Interface mutations in a nanobody designed against 4-diphosphocytidyl-2C-methyl-D-erythritol synthase

The target was 4-diphosphocytidyl-2C-methyl-D-erythritol synthase from Cyanophyceae.

Target sequence: MSNIGLIILAAGASTRMGTPKQLLRYGEQSLIGHVVQVANASVCHPIIVVLGSYAERIKPEINSEQVHIVENPLLSEGISTSIRVGIEALNIINKEAKAVVLMVCDQPFISPQLINQLVEVHETTLKPIVASQYADTLGVPALFNRTFFAKLTTLSGTDGARHIIKKYLQEVLAVPFPEGVFDLDTPDDYEQLLLKNSEVRI

Starting nanobody, numbered sequentially along the chain: ELQLVESGGGLVQAGGSLTVSCAASGFTDNIVLMGWSRQAPGKERELVAYILASGRTRYEDTVKGRFTISRDNAKNTLYLQMNSLKPEDTAMYYCARQVVSRRGRIYWGQGTQVTVSG

Computed backbone of the complex, before any changes:
């Protein structure tokens, strides 16, 4: 059992599709319900979900005894504050966590196997950052060793995890995640997601 | 049950100082953030200052250098020292605590009025 936490960043406030993105249906679950299920199937503990403006509407979709919730009251300062709040919560729940996996809820194709591969690569190579690679990008989901928690909590404004990955490239190993090019942002993205889901269901 | 009670508000002249405090009861050691927000009439509530569990503090730009947030863990009390007060600081001041839990709530006090004249 690994001593590696996982933080799901789900504080976004966009309602371009008529409802908060986290509540969009994805099969028999909401998007956030799906992403939590993926995280729960991984080796990572504790699992923390960072919520924002729609926290009370989203919480009922998080039906897991193993998940911790924290609301981000700082959302207007940017995404960096969701990472900050998440790391602070992790240190309260398990001050001995040796690393953290950061992920978002708008990448529906993240798998427990990908998360576990990030952990395995970190444990076998001792690289302090293990990032996902899709197209010409390194990004989330990504693992950060505890030595990077201070750097993550000092991010400002709209800087996110990719800022740290780019700044410390010499400390990074990449894991392939070609499906990571898809992220859910527009009604067309959602339509494509629904079409893919119906094709998989037999 | 879980309570946050603000006190120390009042009327103060521009350029003056005031300390507001927030007594907490019923909370356990799962607090991620403690902070102060304010709401002026007809305006949105805005975060003014906060302390993270790690002790790190942050301030909204318009109060930076004038306001100081602090805590006394033995008394379970949060403070906001406000110096060089301006009429635009007039607002209802609310303290808040964010917890990590299965429900992950932000708890708010009832507020204390600060009025800056002049």
């Amino acid at each position: 059992m690994s001593n590696i936490g996982l933080i799901i960043l789900a504080a976004g406030a966009s309602t371009r599709m008529g409802t908060p993105k986290q509540l969009l249906r994805y099969g028999e679950q909401s998007l956030i319900g799906h992403v939590v299920q993926v995280a729960n199937a991984s080796v990572c503990h504790p699992i923390i979900v960072v919520l924002g403006s729609y926290a009370e509407r989203i919480k009922p979709e998080i039906n897991s005894e193993q998940v911790h919730i924290v609301e981000n009251p700082l959302l207007s300062e940017g995404i960096s504050t969701s990472i900050r709040v998440g790391i602070e919560a992790l240190n309260i729940i398990n001050k001995e966590a040796k690393a953290v996996v950061l992920m978002v809820c708008d990448q529906p194709f993240i798998s427990p196997q990908l998360i576990n591969q990030l952990v395995e690569v970190h444990e076998t190579t001792l690289k302090p950052i293990v990032a996902s690679q899709y197209a010409d990008t390194l990004g989330v989901p990504a693992l950060f060793n505890r030595t990077f928690f201070a750097k993550l909590t000092t991010l400002s404004g709209t800087d996110g995890a990719r800022h740290i990955i780019k700044k410390y490239l010499q400390e990074v190993l990449a894991v392939p995640f070609p499906e990571g090019v898809f992220d859910l942002d527009t009604p067309d993205d959602y339509e494509q997601l629904l079409l893919k889901n119906s094709e998989v269901r037999i | 049950e879980l309570q946050l009670v603000e006190s120390g508000g009042g009327l103060v002249q521009a350029g003056g100082s005031l300390t507001v405090s927030c007594a907490a009861s019923g909370f356990t050691d799962n607090i991620v953030l403690m902070g102060w927000s304010r709401q002026a009439p007809g305006k949105e509530r805005e975060l003014v200052a906060y302390i993270l569990a790690s002790g790190r503090t942050r301030y909204e730009d318009t109060v930076k250098g004038r306001f100081t947030i602090s805590r006394d863990n033995a008394k379970n009390t949060l403070y906001l020292q406000m110096n060089s007060l301006k009429p635009e600081d007039t607002a209802m001041y609310y303290c808040a605590r964010q917890v990590v839990s299965r429900r992950g709530r932000i708890y708010w006090g009832q507020g204390t009025q600060v009025t800056v004249s002049g």

All structures and outcomes described here were predicted computationally, and none was measured.

In round 1, R56S was introduced into CDR2, where binder R56 hydrogen-bonded to the backbone of target T153, rested against T154 and lay near the like-charged R84. The mutation likely left binding neither tighter nor looser than in the starting design, which remained the running best. S56 only grazed target R84, and nearby packing shifted. Relief of charge repulsion may have offset the lost contacts, or those contacts may have contributed little.

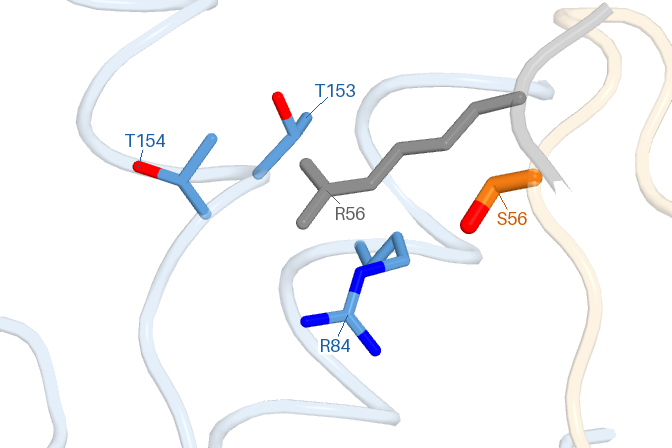
R56S, with the old side chain in gray, the new one in orange, and target R84, T153 and T154 in blue. Dashes in these pictures mark polar contacts in a single prediction; only those that persist from model to model count as bonds in the text.

Round 2 tested V32Y in CDR1, where the valine sat against target V70, A89 and I92. Much weaker binding than the running best was computed. No reliable binding pose emerged, plausibly because this hydrophobic patch had too little room for an aromatic ring.

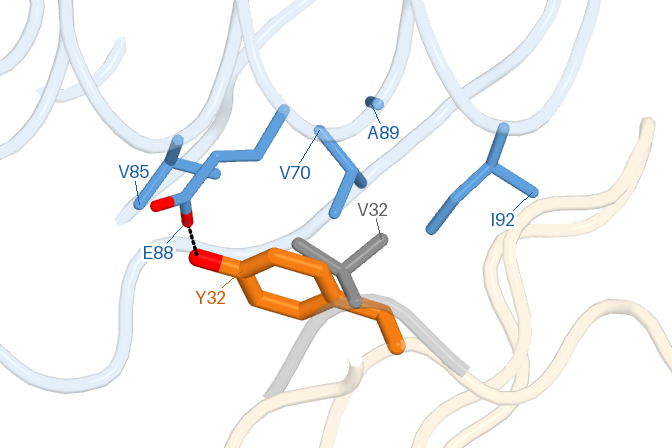
V32Y with target V70, V85, E88, A89 and I92.

Round 3 combined S54N+R103W+G104W. Binder S54, in CDR2, hydrogen-bonded to target E88 through both backbone and side chain, while the backbones of CDR3 residues R103 and G104 bonded to target K59. The sequence was predicted to bind far more loosely, and it could not be placed on the target with confidence. Adjacent tryptophans, one replacing a flexible glycine, may have distorted the loop, although the loss of the serine could also have contributed.

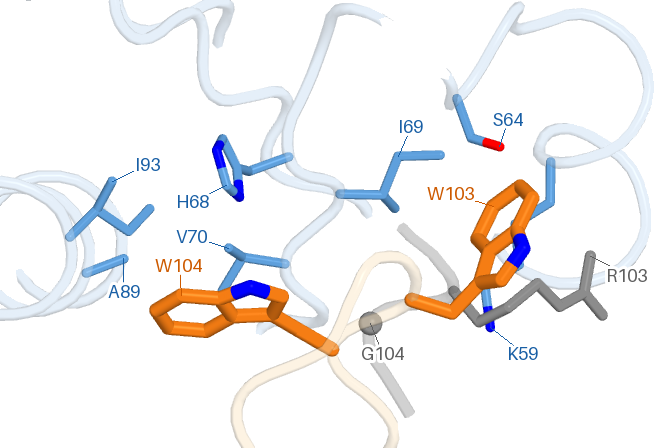
R103W and G104W with target residues including K59, H68, I69 and V70.

Round 4 introduced N30I at a CDR1 position that only brushed target I92. This likely made the nanobody a much looser binder than the running best. No dependable complex was obtained, and the marginal contact of the asparagine did not explain so large an effect.

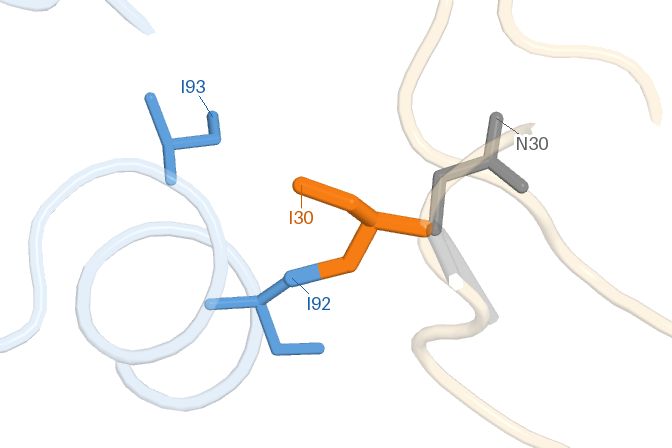
N30I with target I92 and I93.

Round 5 tested Y50F+L52N+R105E. In CDR2, Y50 lay against target L74 and hydrogen-bonded to R84, and L52 contacted target R84 and E88; in CDR3, R105 sat near the like-charged target K59. Computed binding was much weaker, with no well-defined pose. Removing the tyrosine hydroxyl and the leucine's nonpolar surface may have cost more than any relief of repulsion returned, but the individual effects could not be separated.

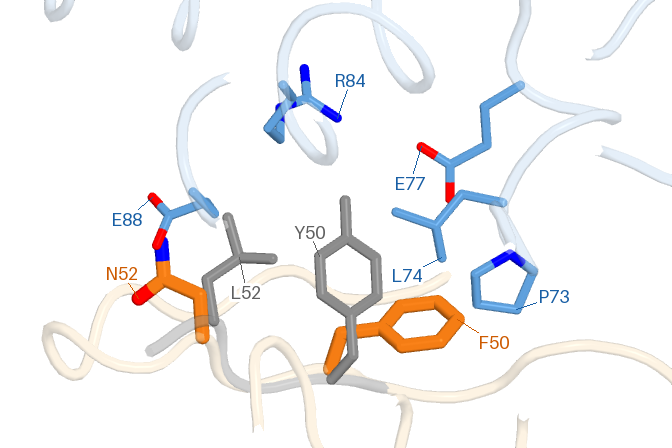
Y50F and L52N, overlaid on the earlier design's pose, with target P73, L74, E77, R84 and E88.

In round 6, S101N altered a CDR3 residue whose backbone was hydrogen-bonded to that of target strand residue I69. The sequence was predicted to bind more loosely than the running best. That bond persisted and binder N30 gained contact with target I92, but binder G104 lost its backbone bond to target K59. The larger side chain may have displaced the neighboring part of the loop.

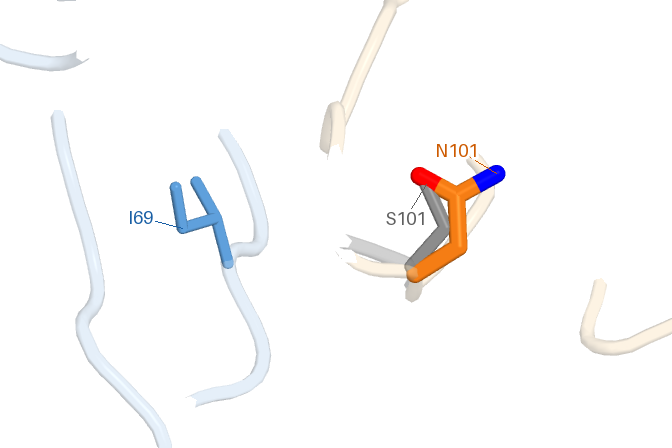
S101N with target I69.

Round 7 tested R56N, again replacing the arginine beside target T153, T154 and R84. Relative to the running best, the mutation likely made little difference to binding, and it was not kept. N56 formed no persistent target contact, suggesting that the arginine's interactions offered little net benefit.

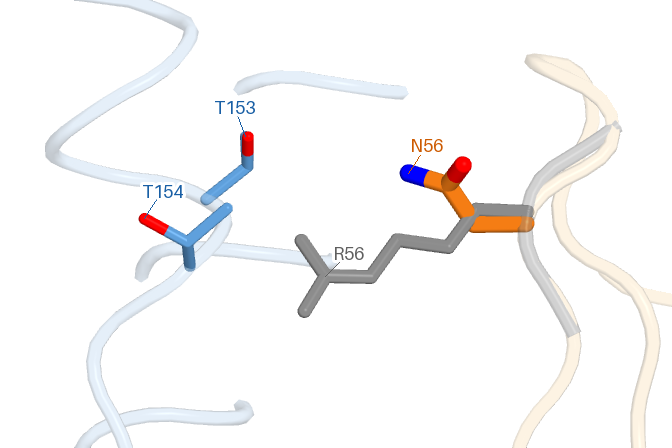
R56N with target T153 and T154.

Round 8 introduced I106T in CDR3, where the isoleucine leaned on target E71 and P73. Tighter binding was computed, and this design became the running best. T106 hydrogen-bonded to target E71 through both its backbone and its side chain, while binder R102 lost a bond to the backbone of target E65. A small hydroxyl-bearing residue probably suited the glutamate better than a purely nonpolar one.

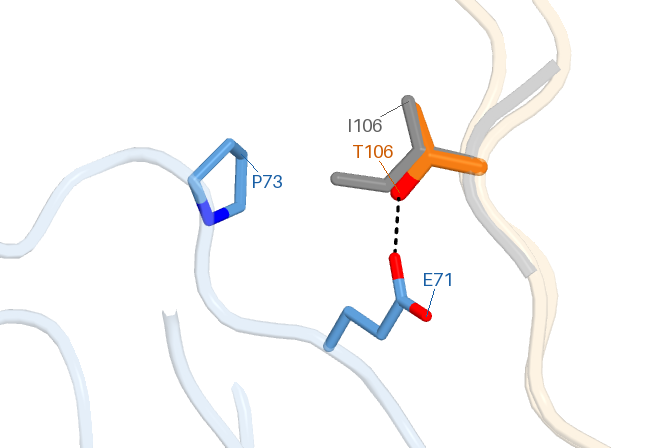
I106T with target E71 and P73.

Round 9 added Q98S+R102P+R103V, all in CDR3, to the I106T design. There, Q98 contacted target V70, E71 and P73 and bonded to the E71 backbone, R102 formed a salt bridge with target E65, and the R103 backbone bonded to target K59. The sequence was predicted to bind far more tightly and became the running best. S98 and P102 made only glancing contacts, V103 kept the backbone bond, and binder R56 no longer rested on target T154. These contacts did not explain the gain. Shorter, less flexible side chains may have helped the loop settle against the target strand, but no single mutation could be credited.

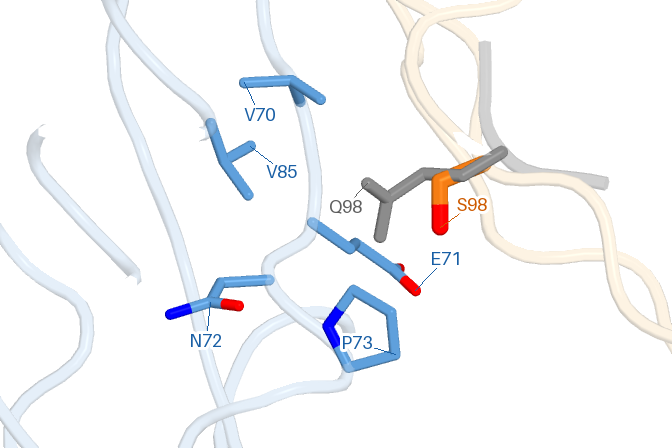
Q98S with target V70, E71, N72, P73 and V85.

Round 10 applied R56S to this new background, in which the arginine hydrogen-bonded to target T153. The nanobody likely became neither a tighter nor a looser binder, and the running best was unchanged. S56 had no lasting contact with the target, again suggesting that this position was peripheral.

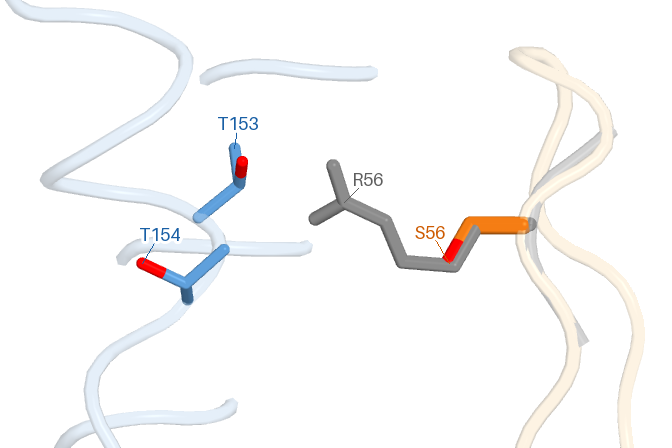
R56S with target T153 and T154.

In round 11, P102A replaced a proline that lightly touched target E65, V67, H68 and I69. Computed binding was essentially unaltered, and the proline was retained. A102 skimmed target V67 and I69, and binder R56 regained contact with target T154. The rigid proline ring therefore seemed unnecessary for the gain predicted in round 9.

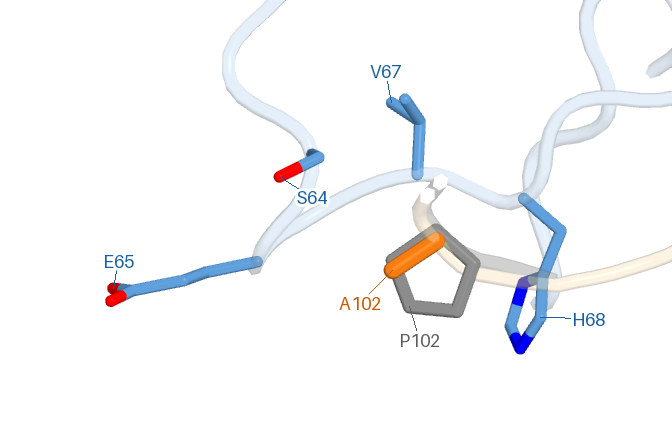
P102A with target S64, E65, V67 and H68.

Round 12 combined L52N+S98Y+P102M. Binder L52 lay against target R84 and E88, whereas S98 only brushed target E71 and P73, and P102 the target segment around V67. The sequence was predicted to bind much more loosely. N52 hydrogen-bonded to target E88 but left R84, Y98 contacted target P73, and M102 contacted target E65. Binder S54 lost its bonds to target E88, so the asparagine may have disrupted an existing polar arrangement, although added bulk in CDR3 could also have been responsible.

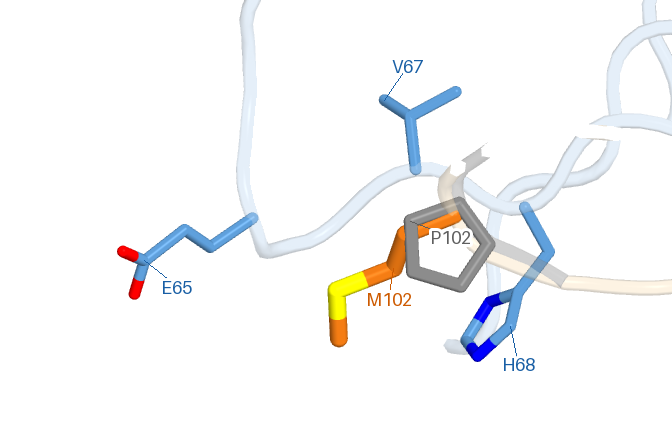
P102M with target E65, V67 and H68.

Round 13 tested R58Y in CDR2, where the arginine stood close to the positive charge of target R84. The mutation likely left binding about as tight as in the running best and was not carried forward. Y58 lay against target R84 and hydrogen-bonded to it, but binder Y50 lost its own bond to that residue. One interaction appeared to have been traded for another.

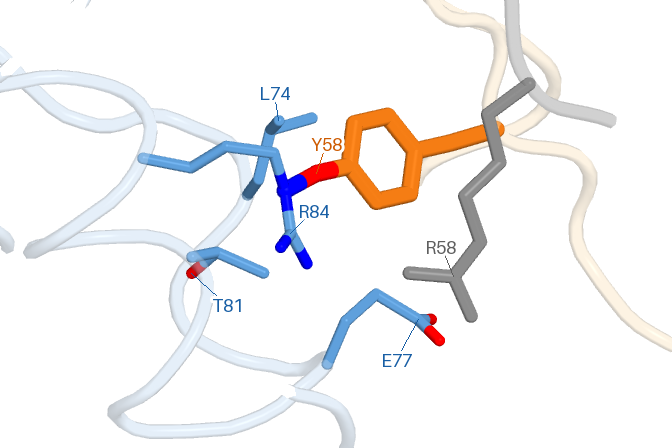
R58Y with target L74, E77, T81 and R84.

Round 14 introduced V32I at the valine nestled among target V70, V85, A89 and I92. Weaker binding was computed. I32 kept those contacts and also reached target E88, and binder Y50 gained a hydrogen bond to target E77, so lost contacts did not explain the result. Together with V32Y, it suggested a site already filled by valine, where even one extra carbon caused crowding.

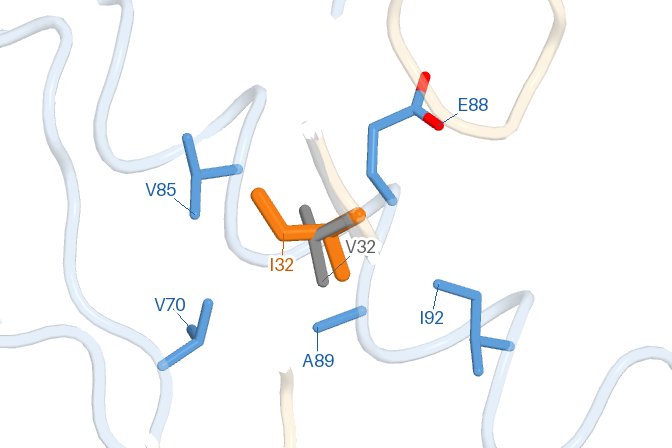
V32I with target V70, V85, E88, A89 and I92.

Round 15 tested R58N+V99F+V100E. Binder R58 lay near target R84; in CDR3, V99 grazed target I69 and V70, and V100 was seated against target V70, A89, I92 and I93. The sequence was predicted to bind far more loosely and yielded no trustworthy pose. Burying a carboxylate among nonpolar side chains is costly, which made V100E a plausible cause, though it was not tested alone.

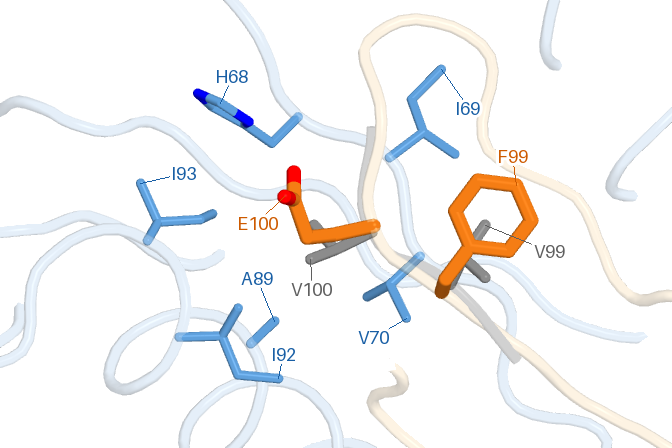
V99F and V100E with target H68, I69, V70, A89, I92 and I93.

Round 16 combined R58K+P102V+T106K, replacing the arginine near target R84, the proline that skimmed target E65 and its neighbors, and the threonine bonded to target E71. These mutations likely produced a much looser binder than the running best. K58 preserved the like-charge pairing, and V102 remained marginal. K106 formed a salt bridge with target E71 but lacked the threonine's backbone bond. A flexible, probably exposed charge pair may have been a poor substitute for the threonine's hydrogen bonds, although the other mutations could not be excluded.

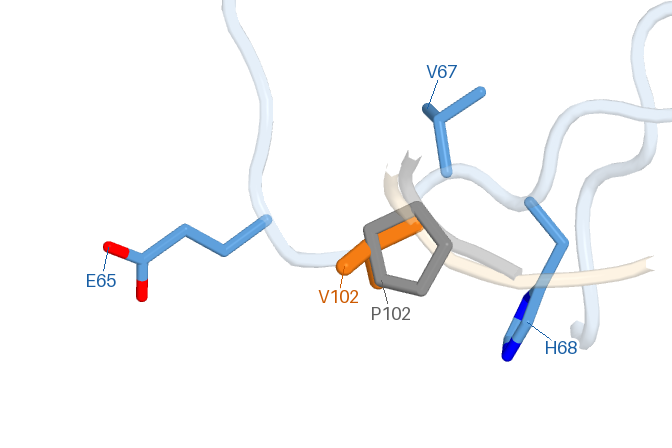
P102V with target E65, V67 and H68.

Round 17 tested Y50H+S101Q+T106Y. Binder Y50 contacted target L74 and bonded to R84, S101 paired with the backbone of target I69, and T106 bonded to target E71. Computed binding was much weaker. H50 kept only the L74 contact, Q101 lost the backbone pairing, and Y106 retained its backbone bond but exchanged the side-chain bond for packing against target E71 and P73. Binder V103 also lost its bond to target K59. The combined loss of hydrogen bonds probably outweighed the new interactions.

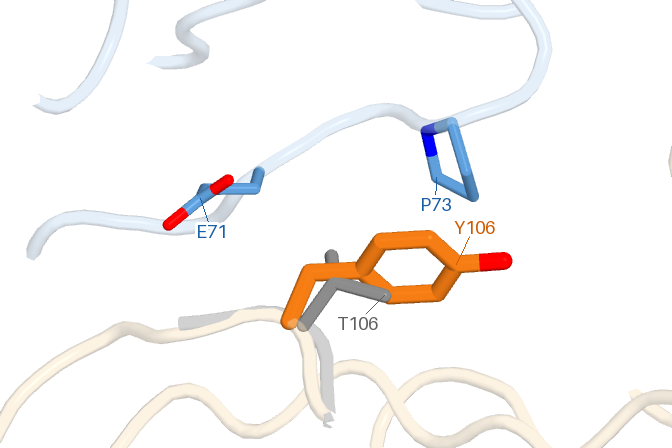
T106Y with target E71 and P73.

Round 18 combined V32M+Y50F+R56L. Binder V32 occupied the patch around target A89, Y50 engaged target L74 and R84, and R56 bonded to target T153. The sequence was predicted to bind much more loosely. M32 reached target E88 but lost A89, F50 contacted target P73 and L74 without bonding to R84, and L56 lay against target R84. Binder L33 and L47 separated from target L74, as did binder L52 from target R84. The longer residue at position 32, the missing hydroxyl, or the mutations together may have shifted this face of the nanobody.

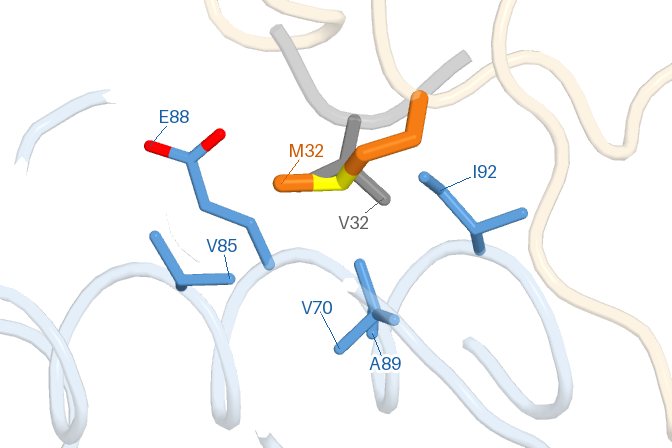
V32M with target V70, V85, E88, A89 and I92.

The best design overall was that of round 9, carrying Q98S+R102P+R103V+I106T. It had a confidently modelled interface and was predicted to bind far more tightly than the starting nanobody.

Final sequence: ELQLVESGGGLVQAGGSLTVSCAASGFTDNIVLMGWSRQAPGKERELVAYILASGRTRYEDTVKGRFTISRDNAKNTLYLQMNSLKPEDTAMYYCARSVVSPVGRTYWGQGTQVTVSG

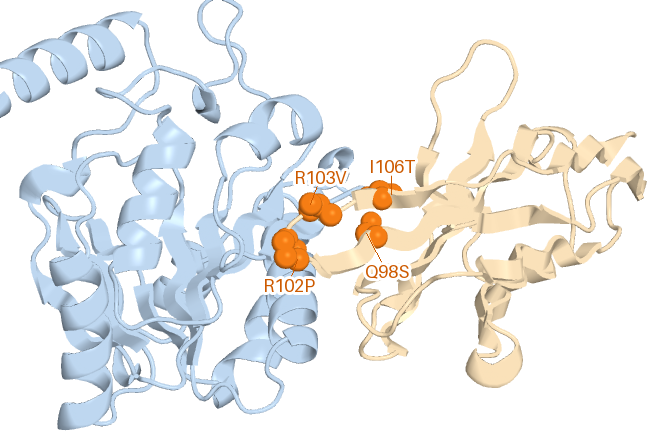
The whole final complex, with the target in pale blue, the binder in pale orange and the side chains that differ from the start as orange spheres.

Taken together, the predictions favored compact nonpolar side chains on the target patch formed by V70, V85, A89, I92 and I93, supplied by valines at binder positions 32 and 100. Binder L33, L47 and Y50 covered target L74, with the Y50 hydroxyl bonded to target R84. Binder L52 provided nonpolar packing against target R84 and E88, and the small, polar S54 hydrogen-bonded to that glutamate. In CDR3, the predictions favored a serine at 101 paired through its backbone with target I69, backbone bonds from V103 and G104 to target K59, and a threonine at 106 bonded to target E71. Binder R105 also formed a salt bridge with target E56 in the final model. Shorter side chains at binder positions 98, 102 and 103 were favored as a group, while positions 56, 58 and 102 tolerated the single substitutions tried.

The predictions disfavored enlarging binder V32 or S101 and replacing N30 with isoleucine. With less certainty, because these mutations came only in combinations, they also argued against a charge at 100, asparagine at 52, loss of the tyrosine at 50, and long or bulky residues at 98, 103, 104 and 106. Additional contacts alone did not ensure tighter predicted binding; a close fit that preserved the backbone hydrogen bonds appeared to matter more.